The target is a BrnT family toxin from Cyanophyceae, the cyanobacteria. The site of interest spans strands, loops and helical segments, and mixes hydrophobic side chains with charged ones.

Target sequence: MFPLQKEAEMVFFDPLAIHDLDPGCITEERFIAVGMGNMGSLLVVIYTLRGEVIRLISARRATKQERKTYEKGI

Starting minibinder, 72 residues: QSPAEIFAEHYEEARRRLRAAGEPPSARNVIRVLTAEPPEALLRLARKAGRSPRSYIIGSVAPYVLEQARRQ

Here is the predicted structure of the unmutated complex.
């Protein structure tokens, strides 16, 4: 279990979360989600899809700029 | 019909099309198909949510997959 993993799972239930492909990985499709965790923190979560399974790779708190981007999409 | 039900219908249709084409009906391939030519119903839902079609489609997969796992 990596830090923030349990908090990061709640990002997938944030209806306002922003999702996209991770442009930094060309050999495997990874995804980025920016959304609210269950402790009130805005998180940036890296994940992948393996078949029908979601695999969390990492999570970190969003920067001020990423927060502004998220808030504009609200 | 709820937004989740609409997404599920299009997700499963994409899976059926992939199988008929001999391609793995994986979440990755469904995302590729749906984002390349988004169904009008999903474009409408994305617009109502204030999100790009790409973000809406990719973001809808995780809740759908997790919900399917819980029903087992």
């Amino acid at each position: 279990m990596f830090p923030l993993q349990k908090e990061a799972e709640m990002v997938f239930f944030d209806p306002l979360a922003i999702h996209d492909l991770d442009p930094g990985c060309i050999t495997e499709e990874r995804f980025i989600a920016v959304g609210m965790g269950n402790m009130g923190s805005l998180l940036v979560v890296i994940y992948t899809l393996r078949g029908e399974v979601i695999r969390l790779i990492s999570a970190r708190r969003a920067t001020k700029q990423e927060r502004k981007t998220y808030e504009k999409g609200i | 019909q709820s937004p989740a039900e609409i997404f599920a219908e299009h997700y499963e249709e994409a899976r059926r099309r992939l199988r008929a084409a001999g391609e793995p009906p994986s979440a990755r391939n469904v995302i590729r198909v749906l984002t390349a030519e988004p169904p009008e119903a999903l474009l409408r839902l994305a617009r109502k949510a204030g999100r790009s079609p790409r973000s809406y489609i990719i973001g809808s997969v995780a809740p759908y997959v997790l919900e399917q796992a819980r029903r087992q």

All structures and binding effects here come from computation, not from measurement. Each design is built on the best one so far, called the reference, and compared with it. Mutations always belong to the binder. The first reference is the starting design, which cannot be placed on the target with confidence.

## Design 1: position 62

Put plainly, is Ala62Glu predicted to help or harm binding?

It harms predicted binding. The mutation adds a negative charge to helix 4, but neither version docks reliably, so contacts cannot explain the loss. Ala62 stays.

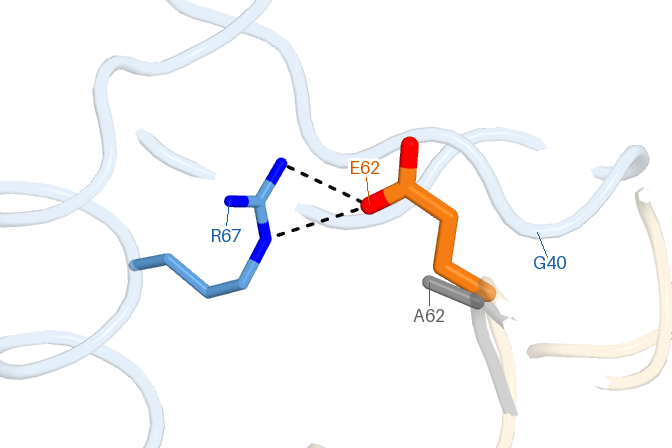
Ala62Glu near target Gly40 and Arg67, with the old binder laid onto the new pose, the old side chain gray, the new one orange and target residues blue. Only one of the repeated predictions is pictured each time, with dashes for its possible hydrogen bonds; the description keeps to bonds found in a majority of the models.

## Design 2: position 27

If Ala27Ser goes into the binder, is the modelled complex more or less stable?

About equally stable. Serine adds a hydroxyl to helix 2, and the binder's placement remains uncertain. The reference is unchanged.

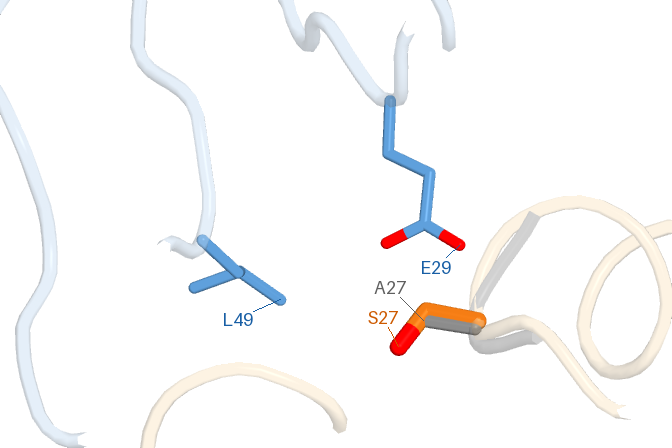
Ala27Ser near target Glu29 and Leu49, with the old binder laid onto the new pose.

## Design 3: positions 54 and 62

After Arg54Lys + Ala62Val, is this a worse binder than the reference?

No, it is predicted to bind better, and it now takes a definite position. On helix 4, Lys54 forms a salt bridge with target Asp20 and rests against target Leu21. Val62 nestles among target Phe12, His19, Tyr47 and Ile54, a largely hydrophobic patch that plausibly suits its branched side chain. The credit cannot be divided here, and both mutations enter the new reference.

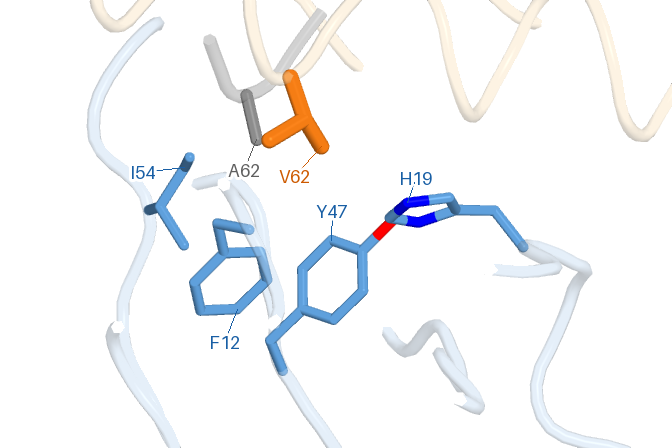
Ala62Val with target Phe12, His19, Tyr47 and Ile54.

## Design 4: position 58

What does Ile58Asn do to the binder's predicted affinity?

It lowers it sharply. Ile58, on helix 4, lies against target His19, Asp20 and Phe31, whereas the variant has no dependable binding mode. Asparagine probably gives up hydrophobic contact and brings an amide that is costly to bury. Ile58 stays.

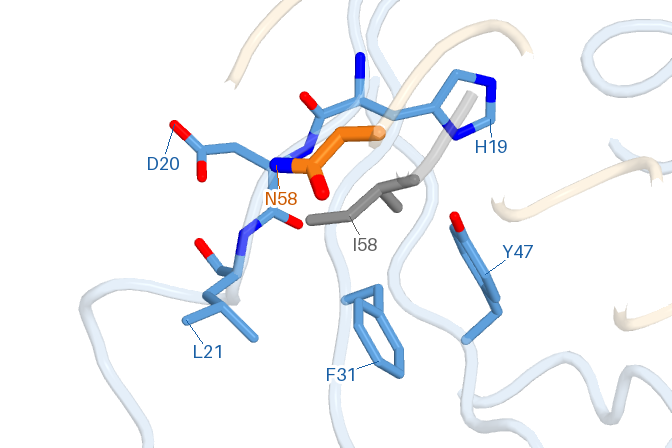
Ile58Asn laid onto the earlier design's pose, with target His19, Asp20, Leu21, Phe31 and Tyr47.

## Design 5: positions 62 and 66

Is the Val62Met + Leu66Val variant worth synthesizing for tighter binding?

No, it is predicted to bind worse and is set aside. Val62 and Leu66 sit a turn apart on helix 4, both touching target Ile54, with Leu66 also reaching target Phe13. The variant no longer docks convincingly. Methionine may crowd the patch, or valine may fall short at 66, but the two effects are not separated.

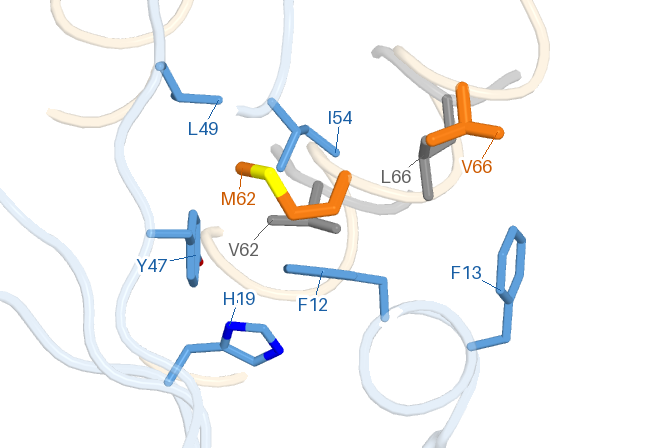
Val62Met + Leu66Val with target Phe12, Phe13, His19, Tyr47 and Ile54.

## Design 6: positions 51 and 62

Does Arg51Tyr + Val62Ala help or harm predicted binding?

It harms it greatly, and the pose becomes uncertain. In the reference, loop residue Arg51 hydrogen-bonds to the backbone of target Leu16 and Ala17. Tyrosine probably cannot reproduce those bonds, while alanine would cover less of the patch around target Phe12 and Tyr47. Neither mutation is kept.

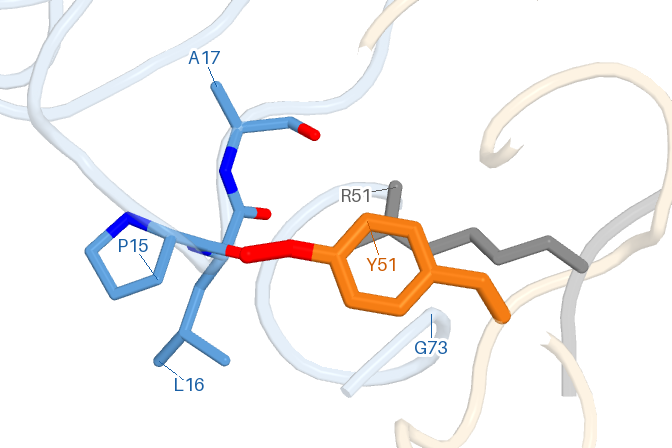
Arg51Tyr with target Pro15, Leu16, Ala17 and Gly73.

## Design 7: positions 28, 59 and 65

With Arg28Ser + Gly59Ala + Val65Leu, is the complex expected to be more or less stable?

About equally stable. On helix 2, Ser28 loses arginine's salt bridge to target Glu29 and only grazes the surface. On helix 4, Ala59 meets target His19 more fully than glycine does, and Leu65 keeps valine's contacts with target Glu52 and Ile54. Gains and losses may cancel. Design 3 remains the reference.

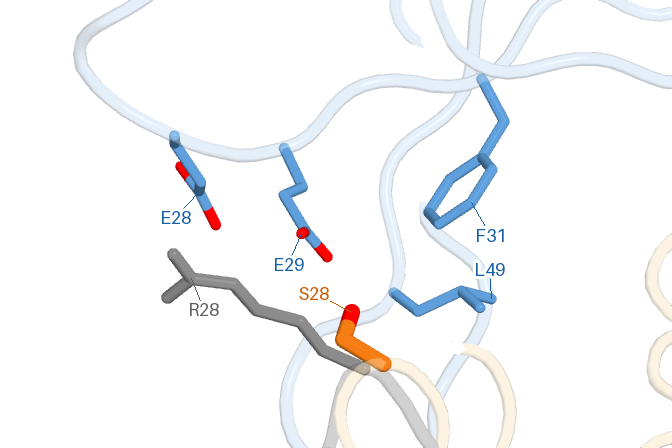
Arg28Ser with target Glu28, Glu29, Phe31 and Leu49.

## Design 8: position 65

After Val65Phe, is this a worse binder than the reference?

Yes, it is predicted to bind worse. Val65 leans on target Glu52 and Ile54, but with phenylalanine no clear pose emerges. The rigid ring may be too bulky for this spot, and it is not adopted.

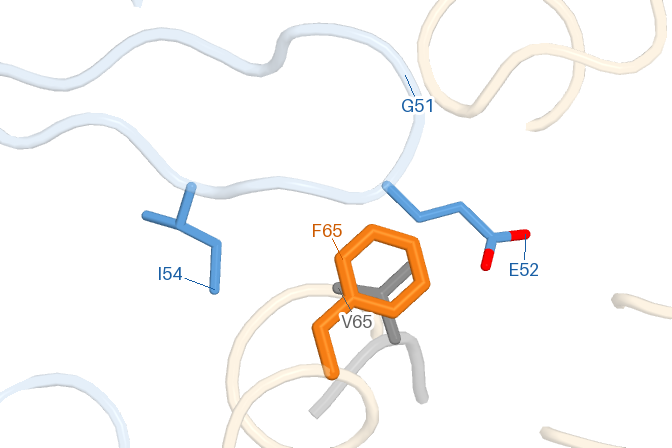
Val65Phe with target Gly51, Glu52 and Ile54.

## Design 9: position 32

What does Arg32Ala do to affinity for the target?

Nothing meaningful, as computed affinity holds steady. Neither residue at this helix 2 position makes lasting contact with the target, which probably explains the indifference. The reference keeps Arg32.

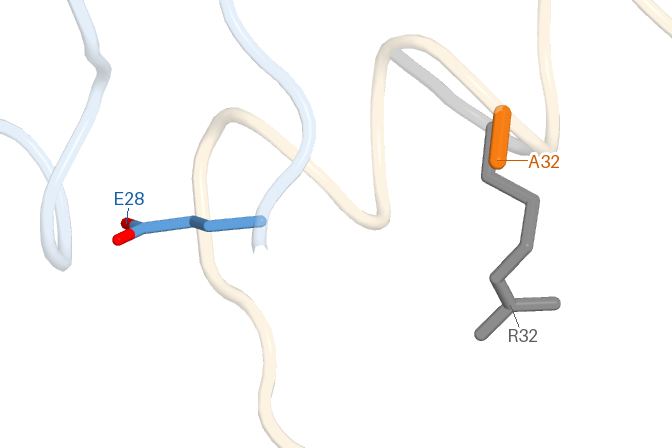
Arg32Ala with target Glu28.

## Design 10: position 51

Is Arg51Tyr alone worth synthesizing if the goal is tighter binding?

No, weaker binding is predicted, so Arg51 stays. Without arginine's hydrogen bonds to the backbone of target Leu16 and Ala17, the binder cannot be reliably placed. The loss is smaller than in design 6, which suggests that Val62Ala does additional damage there.

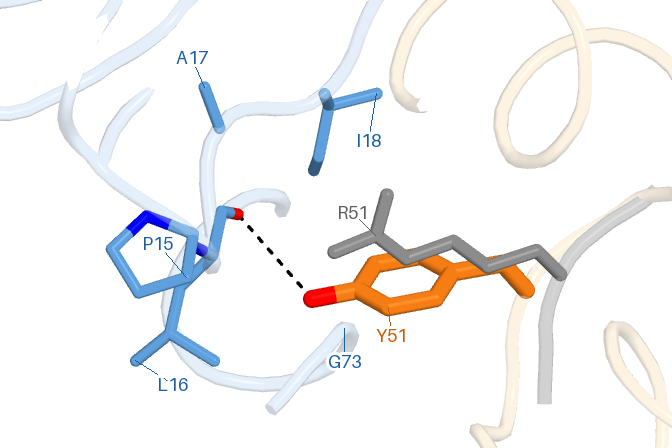
Arg51Tyr with target Pro15, Leu16, Ala17, Ile18 and Gly73.

## Design 11: positions 28, 35 and 55

Is Arg28Ser + Thr35Met + Ser55Thr predicted to help or harm binding?

Neither, really. Ser28 trades the salt bridge with target Glu29 for a hydrogen bond to the backbone of target Leu49. Position 35, on helix 2, has no persistent contact either way. On helix 4, Thr55 preserves serine's bond to the backbone of target His19, and Lys54 gains packing against target Asp20. These exchanges appear to balance, and none is carried forward.

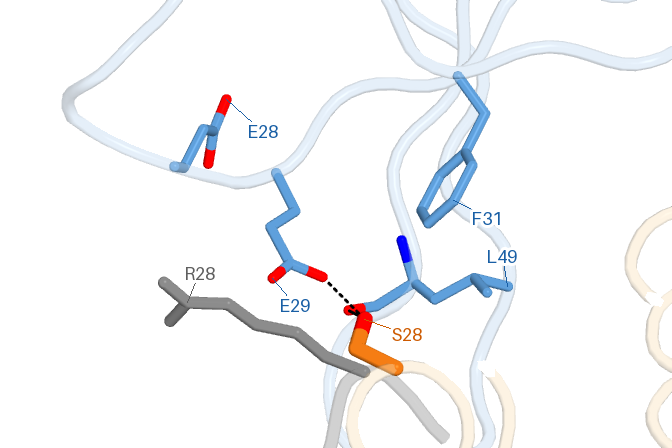
Arg28Ser beside target Glu28, Glu29, Phe31 and Leu49.

## Design 12: position 28

If Arg28Thr goes in, is the modelled complex more or less stable?

About equally stable. Thr28 still touches target Glu29 and adds a hydrogen bond to the backbone of target Leu49. Arginine's salt bridge therefore seems replaceable, as surface ion pairs competing with water often are. The reference stands.

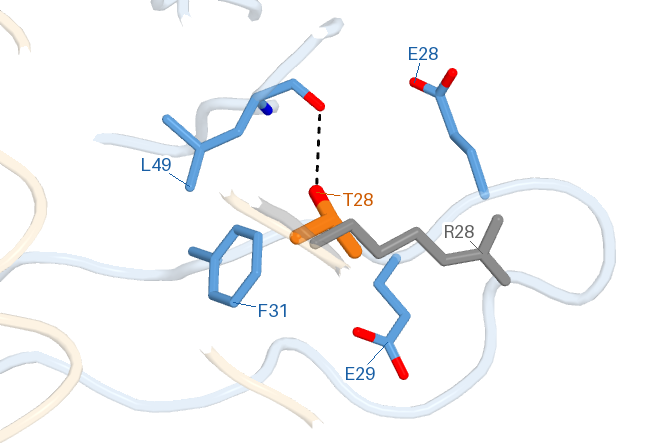
Arg28Thr with target Glu28, Glu29, Phe31 and Leu49.

## Design 13: position 65

Does Val65Leu alone make this a worse binder than the reference?

No, it is predicted to bind better and becomes the new reference. The partners are still target Glu52 and Ile54, so the contacts alone do not explain the gain. Leucine may fill the space better than valine while avoiding phenylalanine's rigid bulk. In design 7, the accompanying mutations apparently offset this benefit.

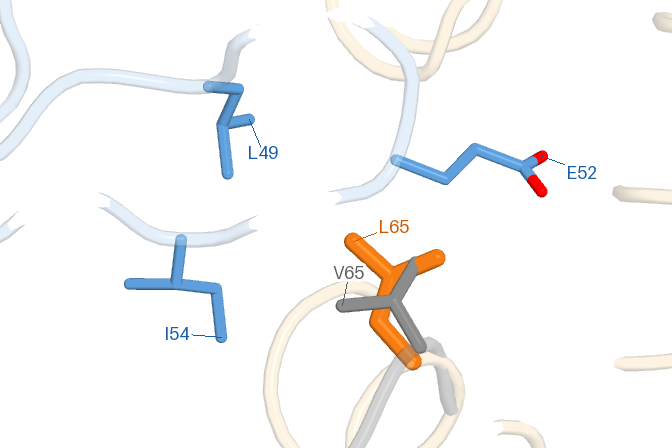
Val65Leu with target Leu49, Glu52 and Ile54.

## Design 14: positions 49 and 55

What does Ala49Arg + Ser55Thr do to predicted affinity?

Nothing meaningful. Unlike alanine, Arg49 reaches from helix 3 to target Pro15 and Leu16, hydrogen-bonding to the proline's backbone. Thr55 retains the bond to target His19. Binder Arg51 also gains contact with target Ile18 and Gly73 and a hydrogen bond to the backbone of target Tyr70. Why these additions bring no improvement is unclear. Design 13 remains the reference.

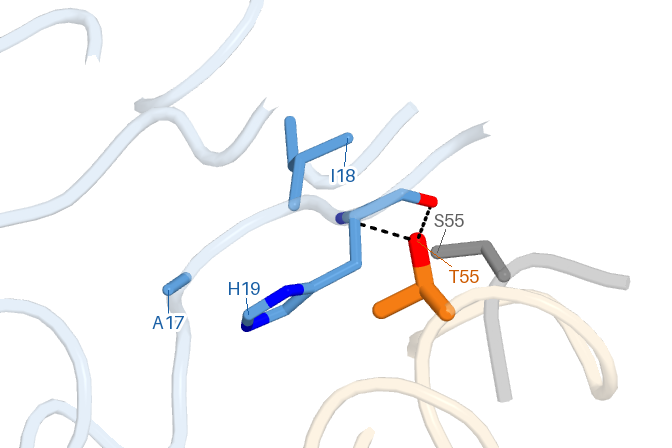
Ser55Thr with target Ala17, Ile18 and His19.

## Design 15: positions 28, 49 and 63

Is Arg28Thr + Ala49Arg + Pro63Arg worth synthesizing for tighter binding?

Yes, likely so: predicted binding is far better, and all three enter the reference. Arg63 lies against target Pro15, where proline makes no sustained contact, and Arg49 bonds to that same residue's backbone. Binder Arg51 gains the contacts seen in design 14. Meanwhile, Thr28 only brushes the target, giving up the salt bridge to its Glu29, and binder Ala27 loses contact with target Glu52.

Replacing proline may also steady helix 4 by restoring a backbone hydrogen-bond donor. Since the other two mutations appear in neutral designs, Pro63Arg is a plausible driver, but it is not tested alone and the combination may matter.

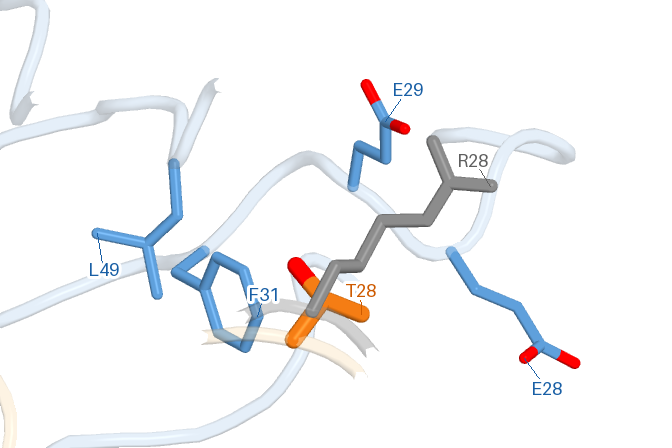
Arg28Thr beside target Glu28, Glu29, Phe31 and Leu49.

## Design 16: positions 26 and 66

Does Ser26Gly + Leu66Arg help or harm predicted binding?

Neither, really. Glycine at loop position 26 loses most of serine's contact with target Gly51. Arg66 keeps leucine's contacts with target Phe12, Phe13 and Ile54, presumably through its aliphatic stem, and adds a salt bridge to target Glu9. Binder Arg63 also picks up target Phe13 and a hydrogen bond to the backbone of target Asp14. A looser loop or the cost of partly burying a charge may offset these gains. Neither mutation is kept.

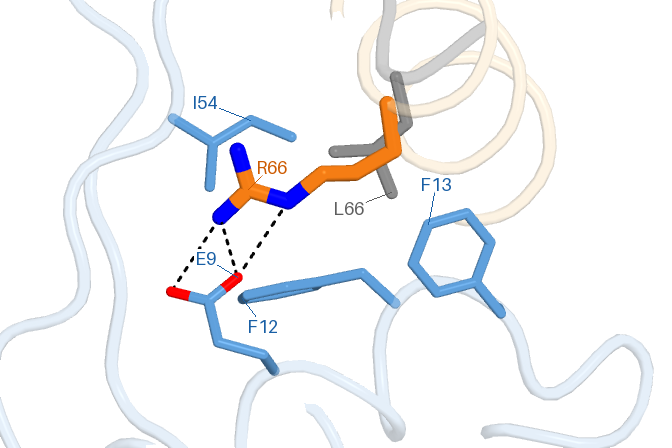
Leu66Arg with target Glu9, Phe12, Phe13 and Ile54.

## What the target wants

The best is design 15, predicted to bind far better than the start. It carries Arg28Thr + Ala49Arg + Arg54Lys + Ala62Val + Pro63Arg + Val65Leu.

Final sequence: QSPAEIFAEHYEEARRRLRAAGEPPSATNVIRVLTAEPPEALLRLARKRGRSPKSYIIGSVVRYLLEQARRQ

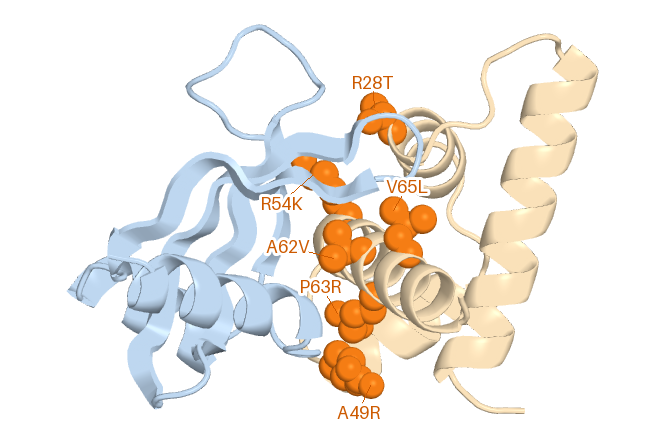
The final complex, with the target pale blue, the binder pale orange and side chains that differ from the start as orange spheres.

The predictions favor a well-fitted aliphatic face on binder helix 4. Ile58 meets target His19 and Phe31, Val62 sits by target Phe12 and Tyr47, and Leu65 and Leu66 share target Ile54. Arginine also appears tolerated at 66.

Around this core, the favored design places polar side chains. Arg49 and Arg51 hydrogen-bond to the target backbone at Pro15, Leu16 and Tyr70, with binder Arg63 resting on Pro15. Ser55 bonds to the backbone of target His19, and Lys54 pairs with target Asp20. Binder Ala27 makes a backbone bond with target Gly51. Binder Tyr11 and Arg15 engage target Glu52, and binder Ile31 touches target Phe31, though these three binder positions go untested.

The predictions disfavor asparagine at 58, tyrosine at 51, phenylalanine at 65, glutamate or alanine at 62, and Val62Met + Leu66Val together. Proline at 63 may also be worth avoiding. Positions 28 and 32 tolerate the smaller residues tried, and extra contacts alone do not guarantee tighter predicted binding.